Side-chain chemistry at an antibody interface with an Msl1-like protein

A surface that mixes hydrocarbon with polar groups poses a double problem for a binder. Covering leucine, isoleucine and aromatic side chains releases water favorably, but any hydroxyl, amide or backbone group buried alongside them needs a new hydrogen-bonding partner. The site studied here was of this kind, spanning helices, a short strand and adjoining loops. It belonged to a Kazachstania protein resembling Saccharomyces cerevisiae Msl1 (YIR009W), the U2B component of the U2 snRNP, and the sequence may represent only one domain. All structures and changes in binding came from a computational model, and none was measured.

Target sequence: MSEPEPCNTLHVAGIPDSISSDRARESLYLLFSTYGEVIDIKLNFRTFRHRAFVTMATVDSANLARIALDKQSFFNSPLNIRFSNSITNDI

Starting antibody Fv: VH: EVQLQQSGPELVKPGASVKISCKASGYDVDFHPSNWVKQSHGKSLEWIGDIIAFIDFISYNQKFKARATLTVDKSSSTAYMELRSLTSEDSAVYYCVKRGPAEKKNPGPFVWGTGTTVTVSS VL: DIVMTQSPASLAVSLGQRATISCRASKSLSEVQFYFIHWYQQKPGQPPKLLIYLVSNLNSGVPVRFSGSGSGTDFTLNIHPVEEEDVATYYCQHYLRGSTTFGSGTKLEIK

Folding the sequences together gives this model.
């Protein structure tokens, strides 16, 4: 019922504490870039620990990345990837 | 241009090991997934494993897990596959395969290495 | 743990005609918009070359006489019109999260 509709921004959880935010951002960029152009990555370990928002150029590339990378091991922690509720500028 | 140059042919005895190199040019190998594939005598293609070094991820086909080791050497831009306890059934051509970073609109480009022939004979 | 069953094992086609190669997945690949199915051409002594990615997308530099289609469990590579340079073995591949399965191959010959 409350599942987010497809959009070009992904909510990414499961980012471990064991790496710096800079390393997480770089590694997320490289990983998601496999599936399309990455426009932006918003990371806030203070407010949304272990979470990031990844914006892809298109909805199709975001959907491809979500399907491909959900549960992908990322520094020994499985990612959880869902479409964002379009507004999440709160990170 | 992305290129994957593999080490030359290997003739080895049963029970030995082989370590095949795959030198990537055009991109930093540490930041690219590397797949390894076996092709038996002109027939089937068989996945060996995948390494994504920049996120500490290695996955093996269960068939090879006990005998194969995938590594990446960042300083030389080279991926390696070591296969141990060789038998005649391991005689094949071995390929490294890279998924490029999506510099683009093509989310699935696969670049194959030149291939390394391994012959196991007594 | 997906098995890709490819048919036929060999195929002889007259120049200018259509070659049709099939690949069936052992379970439904039910992600509605995307099936991670790719097609390769391999000539003797060469590594495989990517023809089609994600079911139907033509790789750069590949002639338009190659096309791909399919959904669910059934996927097809078509070559029309067949030319002499198309003599090769063709493979389908499923790839997801580093897990890869190849079809057994289809050898195309000219009659």
């Amino acid at each position: 019922m409350s599942e987010p509709e497809p959009c070009n921004t992904l909510h990414v959880a499961g980012i471990p504490d064991s790496i710096s935010s800079d390393r997480a951002r770089e590694s997320l960029y490289l990983l998601f870039s496999t599936y399309g152009e990455v426009i932006d990555i918003k990371l806030n370990f203070r407010t949304f620990r272990h979470r990031a928002f990844v914006t892809m150029a298109t909805v199709d590339s975001a959907n491809l990345a979500r399907i491909a990378l959900d549960k992908q091991s990322f520094f020994n922690s499985p990612l959880n990837i869902r479409f964002s509720n379009s507004i999440t500028n709160d990170i | 241009e992305v290129q994957l140059q593999q080490s030359g042919p290997e003739l080895v005895k049963p029970g030995a090991s082989v370590k095949i190199s795959c030198k990537a040019s055009g991109y930093d190998v540490d930041f690219h997934p590397s797949n390894w594939v076996k092709q038996s005598h002109g027939k089937s293609l068989e996945w060996i494993g995948d390494i994504i070094a920049f996120i500490d991820f290695i996955s093996y086909n269960q068939k090879f897990k006990a005998r194969a080791t995938l590594t990446v050497d960042k300083s030389s831009s080279t991926a390696y596959m070591e296969l141990r306890s060789l038998t005649s059934e391991d005689s094949a051509v071995y390929y490294c395969v890279k998924r490029g970073p999506a510099e683009k609109k093509n989310p699935g480009p696969f670049v194959w290495g030149t291939g390394t022939t391994v012959t196991v004979s007594s | 743990d997906i098995v890709m069953t490819q048919s036929p094992a060999s195929l002889a086609v007259s120049l200018g005609q259509r070659a049709t190669i099939s690949c069936r997945a052992s379970k439904s690949l039910s992600e509605v918009q995307f099936y991670f199915i790719h097609w390769y051409q391999q000539k003797p002594g060469q590594p495989p070359k990517l023809l089609i990615y994600l079911v139907s997308n033509l790789n750069s530099g590949v002639p338009v006489r190659f096309s791909g289609s399919g959904s669910g469990t059934d996927f097809t590579l078509n070559i029309h019109p067949v030319e002499e340079e198309d003599v090769a073995t063709y493979y389908c591949q499923h790839y997801l999260r580093g897990s890869t399965t190849f079809g057994s191959g289809t050898k195309l010959e000219i009659k």

Heavy- and light-chain residues carry the prefixes H: and L: and are numbered sequentially along each chain, while target residues have no prefix. In the starting model, H:Phe31 and H:Phe54 covered the helix around Leu30, and H:Ile55, H:Asp56 and H:Phe57 lay along the stretch from Gln72 to Phe75. CDR-H3 reached Ser33, Thr34 and Leu64, and the light chain engaged the region from Asn63 to Asp70. In each round, a script chose replacements in the best design so far, called the reference.

1. Serine in place of L:Gly98, in CDR-L3, outperformed the reference in silico. Neither residue made a lasting contact with the target, so direct contacts did not explain the gain. The position adjoined L:Arg97, which hydrogen-bonded to the backbone of Ile67 and Asp70, and serine, being less flexible than glycine, may have steadied that loop. The replacement was carried forward.

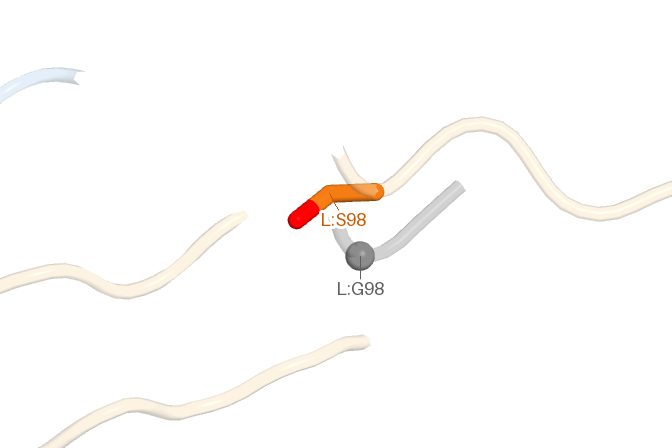
Serine in place of L:Gly98, with no target residue near enough to draw; close-ups show the old side chain in gray, the new one in orange and target residues in blue. In every panel, a dashed line is a polar contact in that particular model; the text follows the consensus of the predictions, so the two can differ.

2. Alanine in place of L:Val55, in CDR-L2, left predicted binding about level. Neither side chain engaged the target steadily, although contacts shifted in CDR-L1. L:Tyr35 came to rest against Leu64, while L:Gln33 lost its hydrogen bond to Asn63 and L:Phe34 withdrew from Asn63 and Leu64. The gain and losses may have offset each other, and the reference kept its valine.

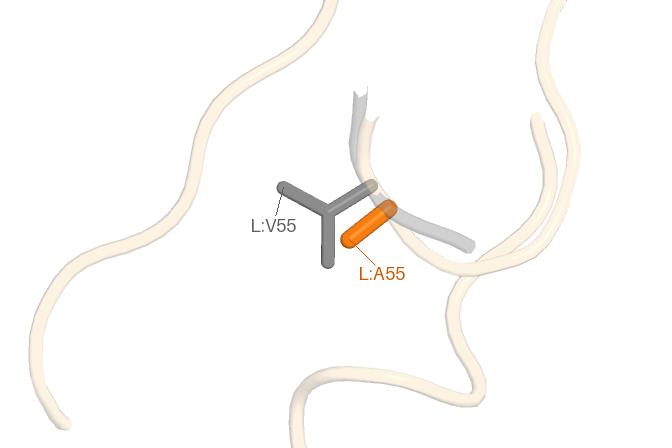
Alanine in place of L:Val55, with the old binder laid onto the new pose and no target residue within drawing range.

3. With glycine in place of H:Asp56, in CDR-H2, the design was far less likely to bind, by the model. The aspartate had leaned against Phe75, whereas the variant could not be placed on the target with confidence. Glycine both removes the side chain and frees the backbone, which might have unsettled the neighboring H:Ile55 and its main-chain hydrogen bond to Phe75. The variant was discarded.

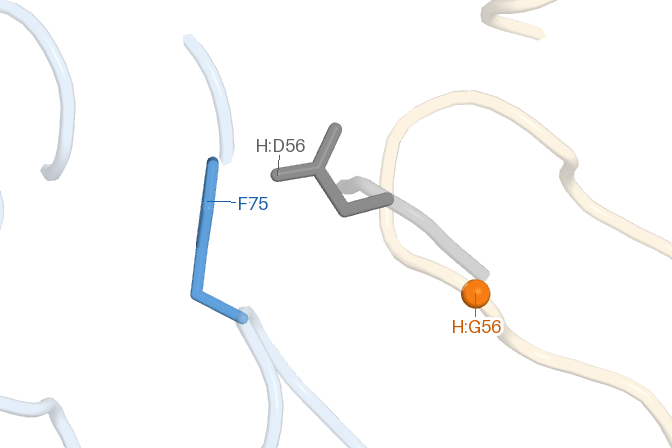
Glycine in place of H:Asp56, shown with target Phe75.

4. Proline in place of H:Ala53, also in CDR-H2, underperformed greatly in silico. The alanine had no persistent target contact, yet the model found no reliable binding arrangement for the variant. Proline restricts backbone rotation and lacks an amide hydrogen, so it plausibly distorted the turn that presented H:Phe54 and H:Ile55. Alanine was retained.

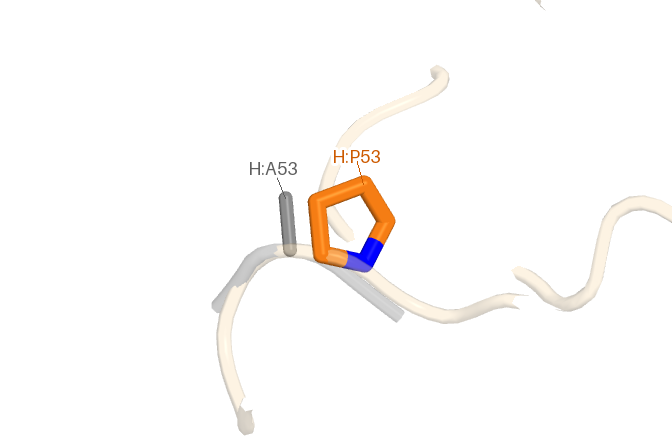
Proline in place of H:Ala53, with no target residue close enough to appear.

5. Valine in place of H:Asp56 made the design neither more nor less likely to bind, by the model. It rested on Phe75 as the aspartate had. Taken with round 3, this suggested that in this background the position needed a side chain, to touch the ring or restrain the loop, but had no need of a negative charge. The reference was unchanged.

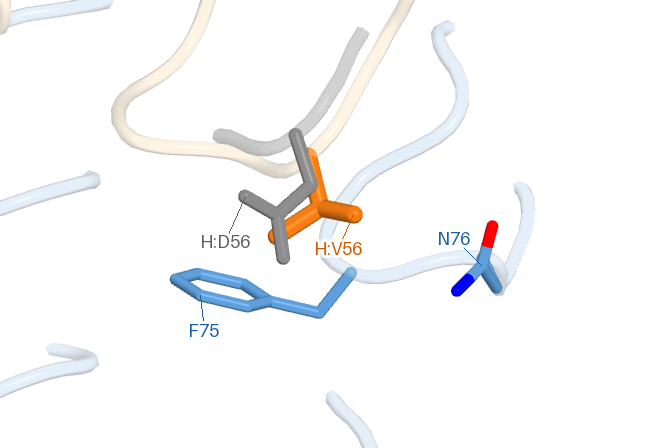
Valine in place of H:Asp56, beside target Phe75 and Asn76.

6. Leucine in place of H:Ile55, in CDR-H2, together with aspartate in place of H:Gly100, in CDR-H3, underperformed by a wide margin in silico. The isoleucine had nestled among Leu31, Gln72, Phe74 and Phe75, and the glycine had only grazed Thr34. The variant's position on the target was too uncertain for new contacts to be assigned. Leucine branches farther from the backbone and might have fitted poorly, or the added carboxylate might have been costly to bury. The two effects could not be separated, and neither replacement was kept.

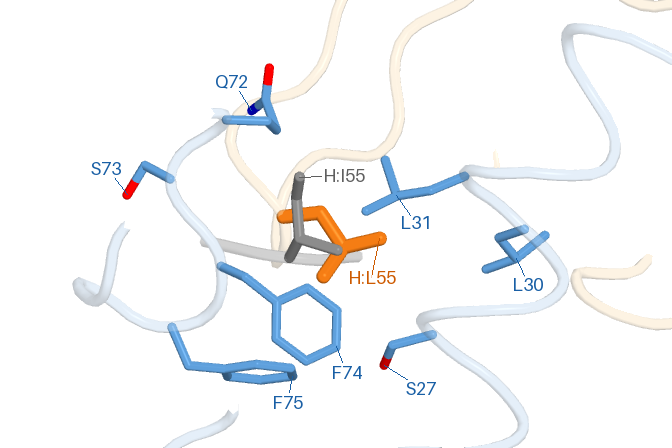
Leucine in place of H:Ile55, with target residues including Leu31, Gln72, Phe74 and Phe75.

7. Asparagine in place of H:Arg99 and glycine in place of H:Pro101, both in CDR-H3, made binding much less likely, by the model. The arginine had brushed Tyr35, and the proline had lightly touched Ser33 and Thr34. No dependable complex emerged for the variant. Because the original contacts were so slight, a change in loop shape seemed a reasonable explanation, through loss of either the long arginine or the rigid proline. The pair was dropped.

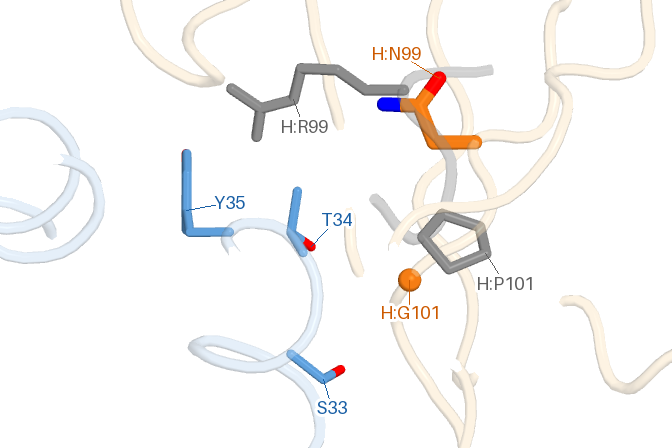
Asparagine in place of H:Arg99 and glycine in place of H:Pro101, near target Ser33, Thr34 and Tyr35.

8. Valine in place of H:Phe54, in CDR-H2, and phenylalanine in place of H:Pro107, in CDR-H3, gave a design that fell far short of the reference in silico. H:Phe54 had covered Ser27, Leu30 and Leu31, and H:Pro107 had lain against Tyr35. The model could not settle on a bound position for the variant. Valine would cover less of the leucine patch, while a large ring at H:107 could have crowded the interface, and either might account for the loss. Both original residues stayed.

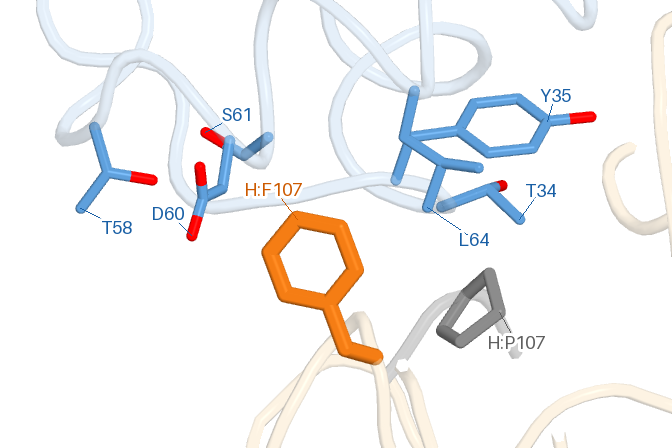
Phenylalanine in place of H:Pro107, with target residues including Thr34, Tyr35 and Leu64.

9. Glutamine in place of H:Ile52, in CDR-H2, combined with asparagine in place of H:Pro101, was far less likely to bind, by the model. The original residues had made only glancing contacts, the isoleucine with Gln72 and the proline with Ser33 and Thr34, and the variant had no trustworthy placement. Polar amides may have supported these loops less well than the nonpolar residues did. As in round 7, the proline was lost alongside another change, so its own importance remained unproven. The reference stood.

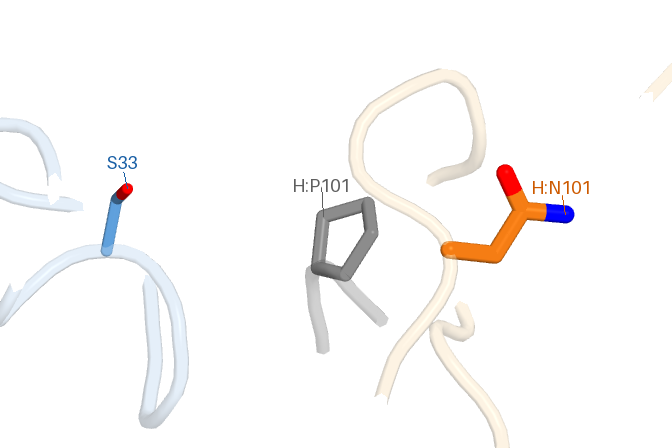
Asparagine in place of H:Pro101 near target Ser33, with the variant laid onto the earlier design's pose.

10. Glycine in place of H:Lys104, in CDR-H3, underperformed heavily in silico. The lysine had held no stable contact with the target, but the variant's binding mode could not be predicted with confidence. The contacts offered no explanation, though added backbone freedom in a long loop was one possibility. Lysine was kept.

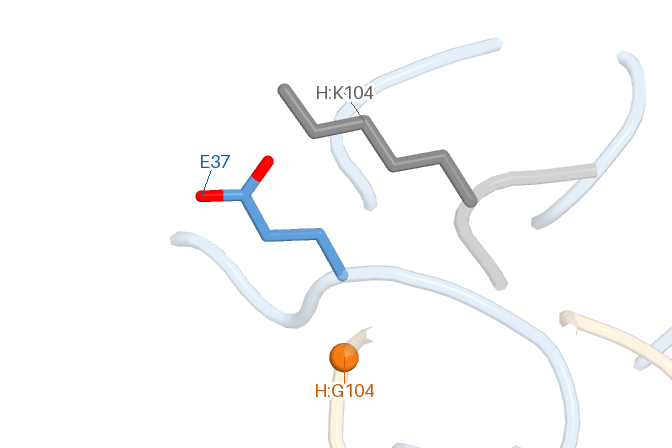
Glycine in place of H:Lys104 near target Glu37, with the variant superimposed on the earlier design's pose.

11. Phenylalanine in place of both H:Gly108, in CDR-H3, and L:Leu96, in CDR-L3, made the design more likely to bind, by the model. Where the glycine had merely skimmed Thr34, H:Phe108 lay against Tyr35, while L:Phe96 touched Ile67 and Ala68 as lightly as the leucine had. Elsewhere, H:Pro33 met Thr34, H:Asp56 formed a hydrogen bond to Asn76, and H:Arg99 formed one to the backbone of Thr34. An aromatic ring suits the broad surface of a tyrosine, making H:Phe108 a plausible contributor, but neither replacement was tested alone. Both entered the new reference.

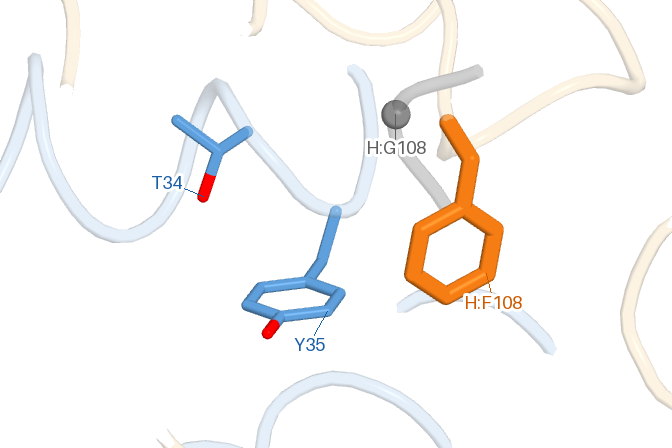
Phenylalanine in place of H:Gly108, shown with target Thr34 and Tyr35.

12. Serine in place of H:Lys104, with valine in place of L:Phe34 in CDR-L1, performed on a par with the reference in silico. Like the lysine, the serine had no regular target contact. The phenylalanine had spanned Asn63, Leu64 and Ile67, whereas valine reached only Ile67. Unless the replacements compensated for each other, neither the full ring nor the lysine's charge was essential here. This fitted a backbone explanation for round 10, although the background had since changed. The pair was not adopted.

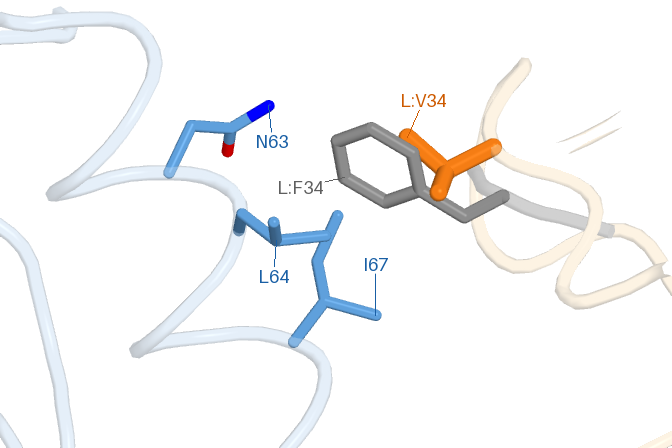
Valine in place of L:Phe34, alongside target Asn63, Leu64 and Ile67.

13. Serine in place of both H:Asp28 and H:Asp30, in CDR-H1, made no appreciable difference to predicted binding. Neither position held a contact with the target before or after. The carboxylates probably faced solvent, where small polar side chains could serve equally well. The reference remained as it was.

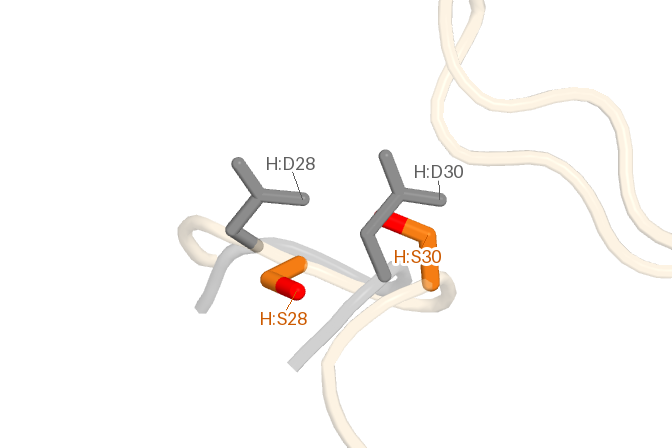
Serine in place of H:Asp28 and H:Asp30, with no target residue near enough to be shown.

14. Glycine in place of H:Asp56, now in the reference from round 11, underperformed in silico. The aspartate had rested on Phe75 and hydrogen-bonded to Asn76, but glycine kept only a faint touch on Asn76, and H:Pro33 lost its contact with Thr34. The penalty was smaller than in round 3, perhaps because the added contacts around CDR-H3 helped hold the complex together. Both rounds pointed to the value of a side chain here, and aspartate was retained.

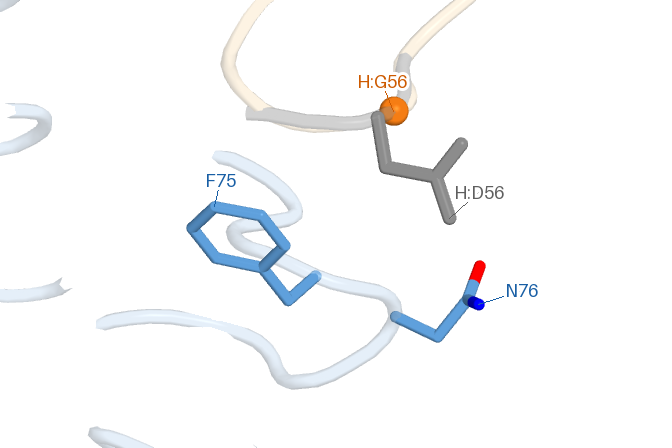
Glycine in place of H:Asp56, next to target Phe75 and Asn76.

15. Leucine in place of H:Phe57, in CDR-H2, and lysine in place of L:Glu31, in CDR-L1, left the design much less likely to bind, by the model. The phenylalanine had lain over Ser73, whereas leucine only brushed Gln72 and Ser73. Neither residue at L:31 made steady contact. H:Pro33 also parted from Thr34, and L:Arg97 lost its hydrogen bond to the Ile67 backbone. A flat ring may have covered the strand better, or the charge reversal may have disturbed the light-chain loops, but neither cause was isolated. The variant was set aside.

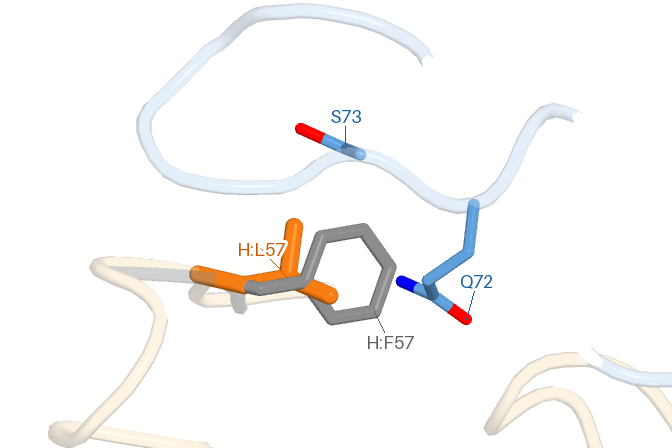
Leucine in place of H:Phe57, with target Gln72 and Ser73.

The best design overall was the reference from round 11, which carried L:Ser98, H:Phe108 and L:Phe96. It far outperformed the starting antibody in silico, and its interface was predicted with confidence.

Final antibody Fv: VH: EVQLQQSGPELVKPGASVKISCKASGYDVDFHPSNWVKQSHGKSLEWIGDIIAFIDFISYNQKFKARATLTVDKSSSTAYMELRSLTSEDSAVYYCVKRGPAEKKNPFPFVWGTGTTVTVSS VL: DIVMTQSPASLAVSLGQRATISCRASKSLSEVQFYFIHWYQQKPGQPPKLLIYLVSNLNSGVPVRFSGSGSGTDFTLNIHPVEEEDVATYYCQHYFRSSTTFGSGTKLEIK

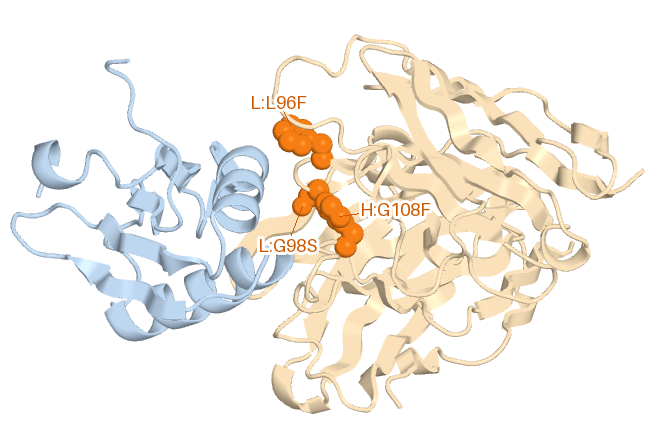
The whole final complex, with the target in pale blue, the binder in pale orange and the side chains that differ from the start as orange spheres.

The predictions favored nonpolar cover over three parts of this target. At Leu30, Leu31 and the Gln72 to Phe75 stretch, it came from rings at H:31, H:54 and H:57 and isoleucine at H:55. Tyr35 was met by H:Phe108 and the compact H:Pro107. Leu64, Ile67 and Ala68 were covered mainly by L:Phe36, with help from L:Leu54 and L:Phe34, where valine also appeared tolerable. These assignments rested largely on modelled contacts and paired replacements.

Around these patches, the favored design supplied hydrogen-bonding partners. The main chains of H:Phe54, H:Ile55 and H:Ala102 bonded to Ser27, Phe75 and Ser33, respectively. Long arginine donors reached Tyr35 and the Thr34 backbone from H:99, and the Ile67 and Asp70 backbone from L:97, while the amide of L:Gln33 met Asn63. The predictions preferred a side chain at H:56, where aspartate could also engage Asn76, and serine over glycine at L:98. They disfavored glycine at H:56 or H:104, proline at H:53, and the combinations that altered H:Phe54, H:Ile55, H:Phe57 or H:Pro101. The framework residue H:Lys74 remained close to the like-charged Arg23, a possible liability that was never tested.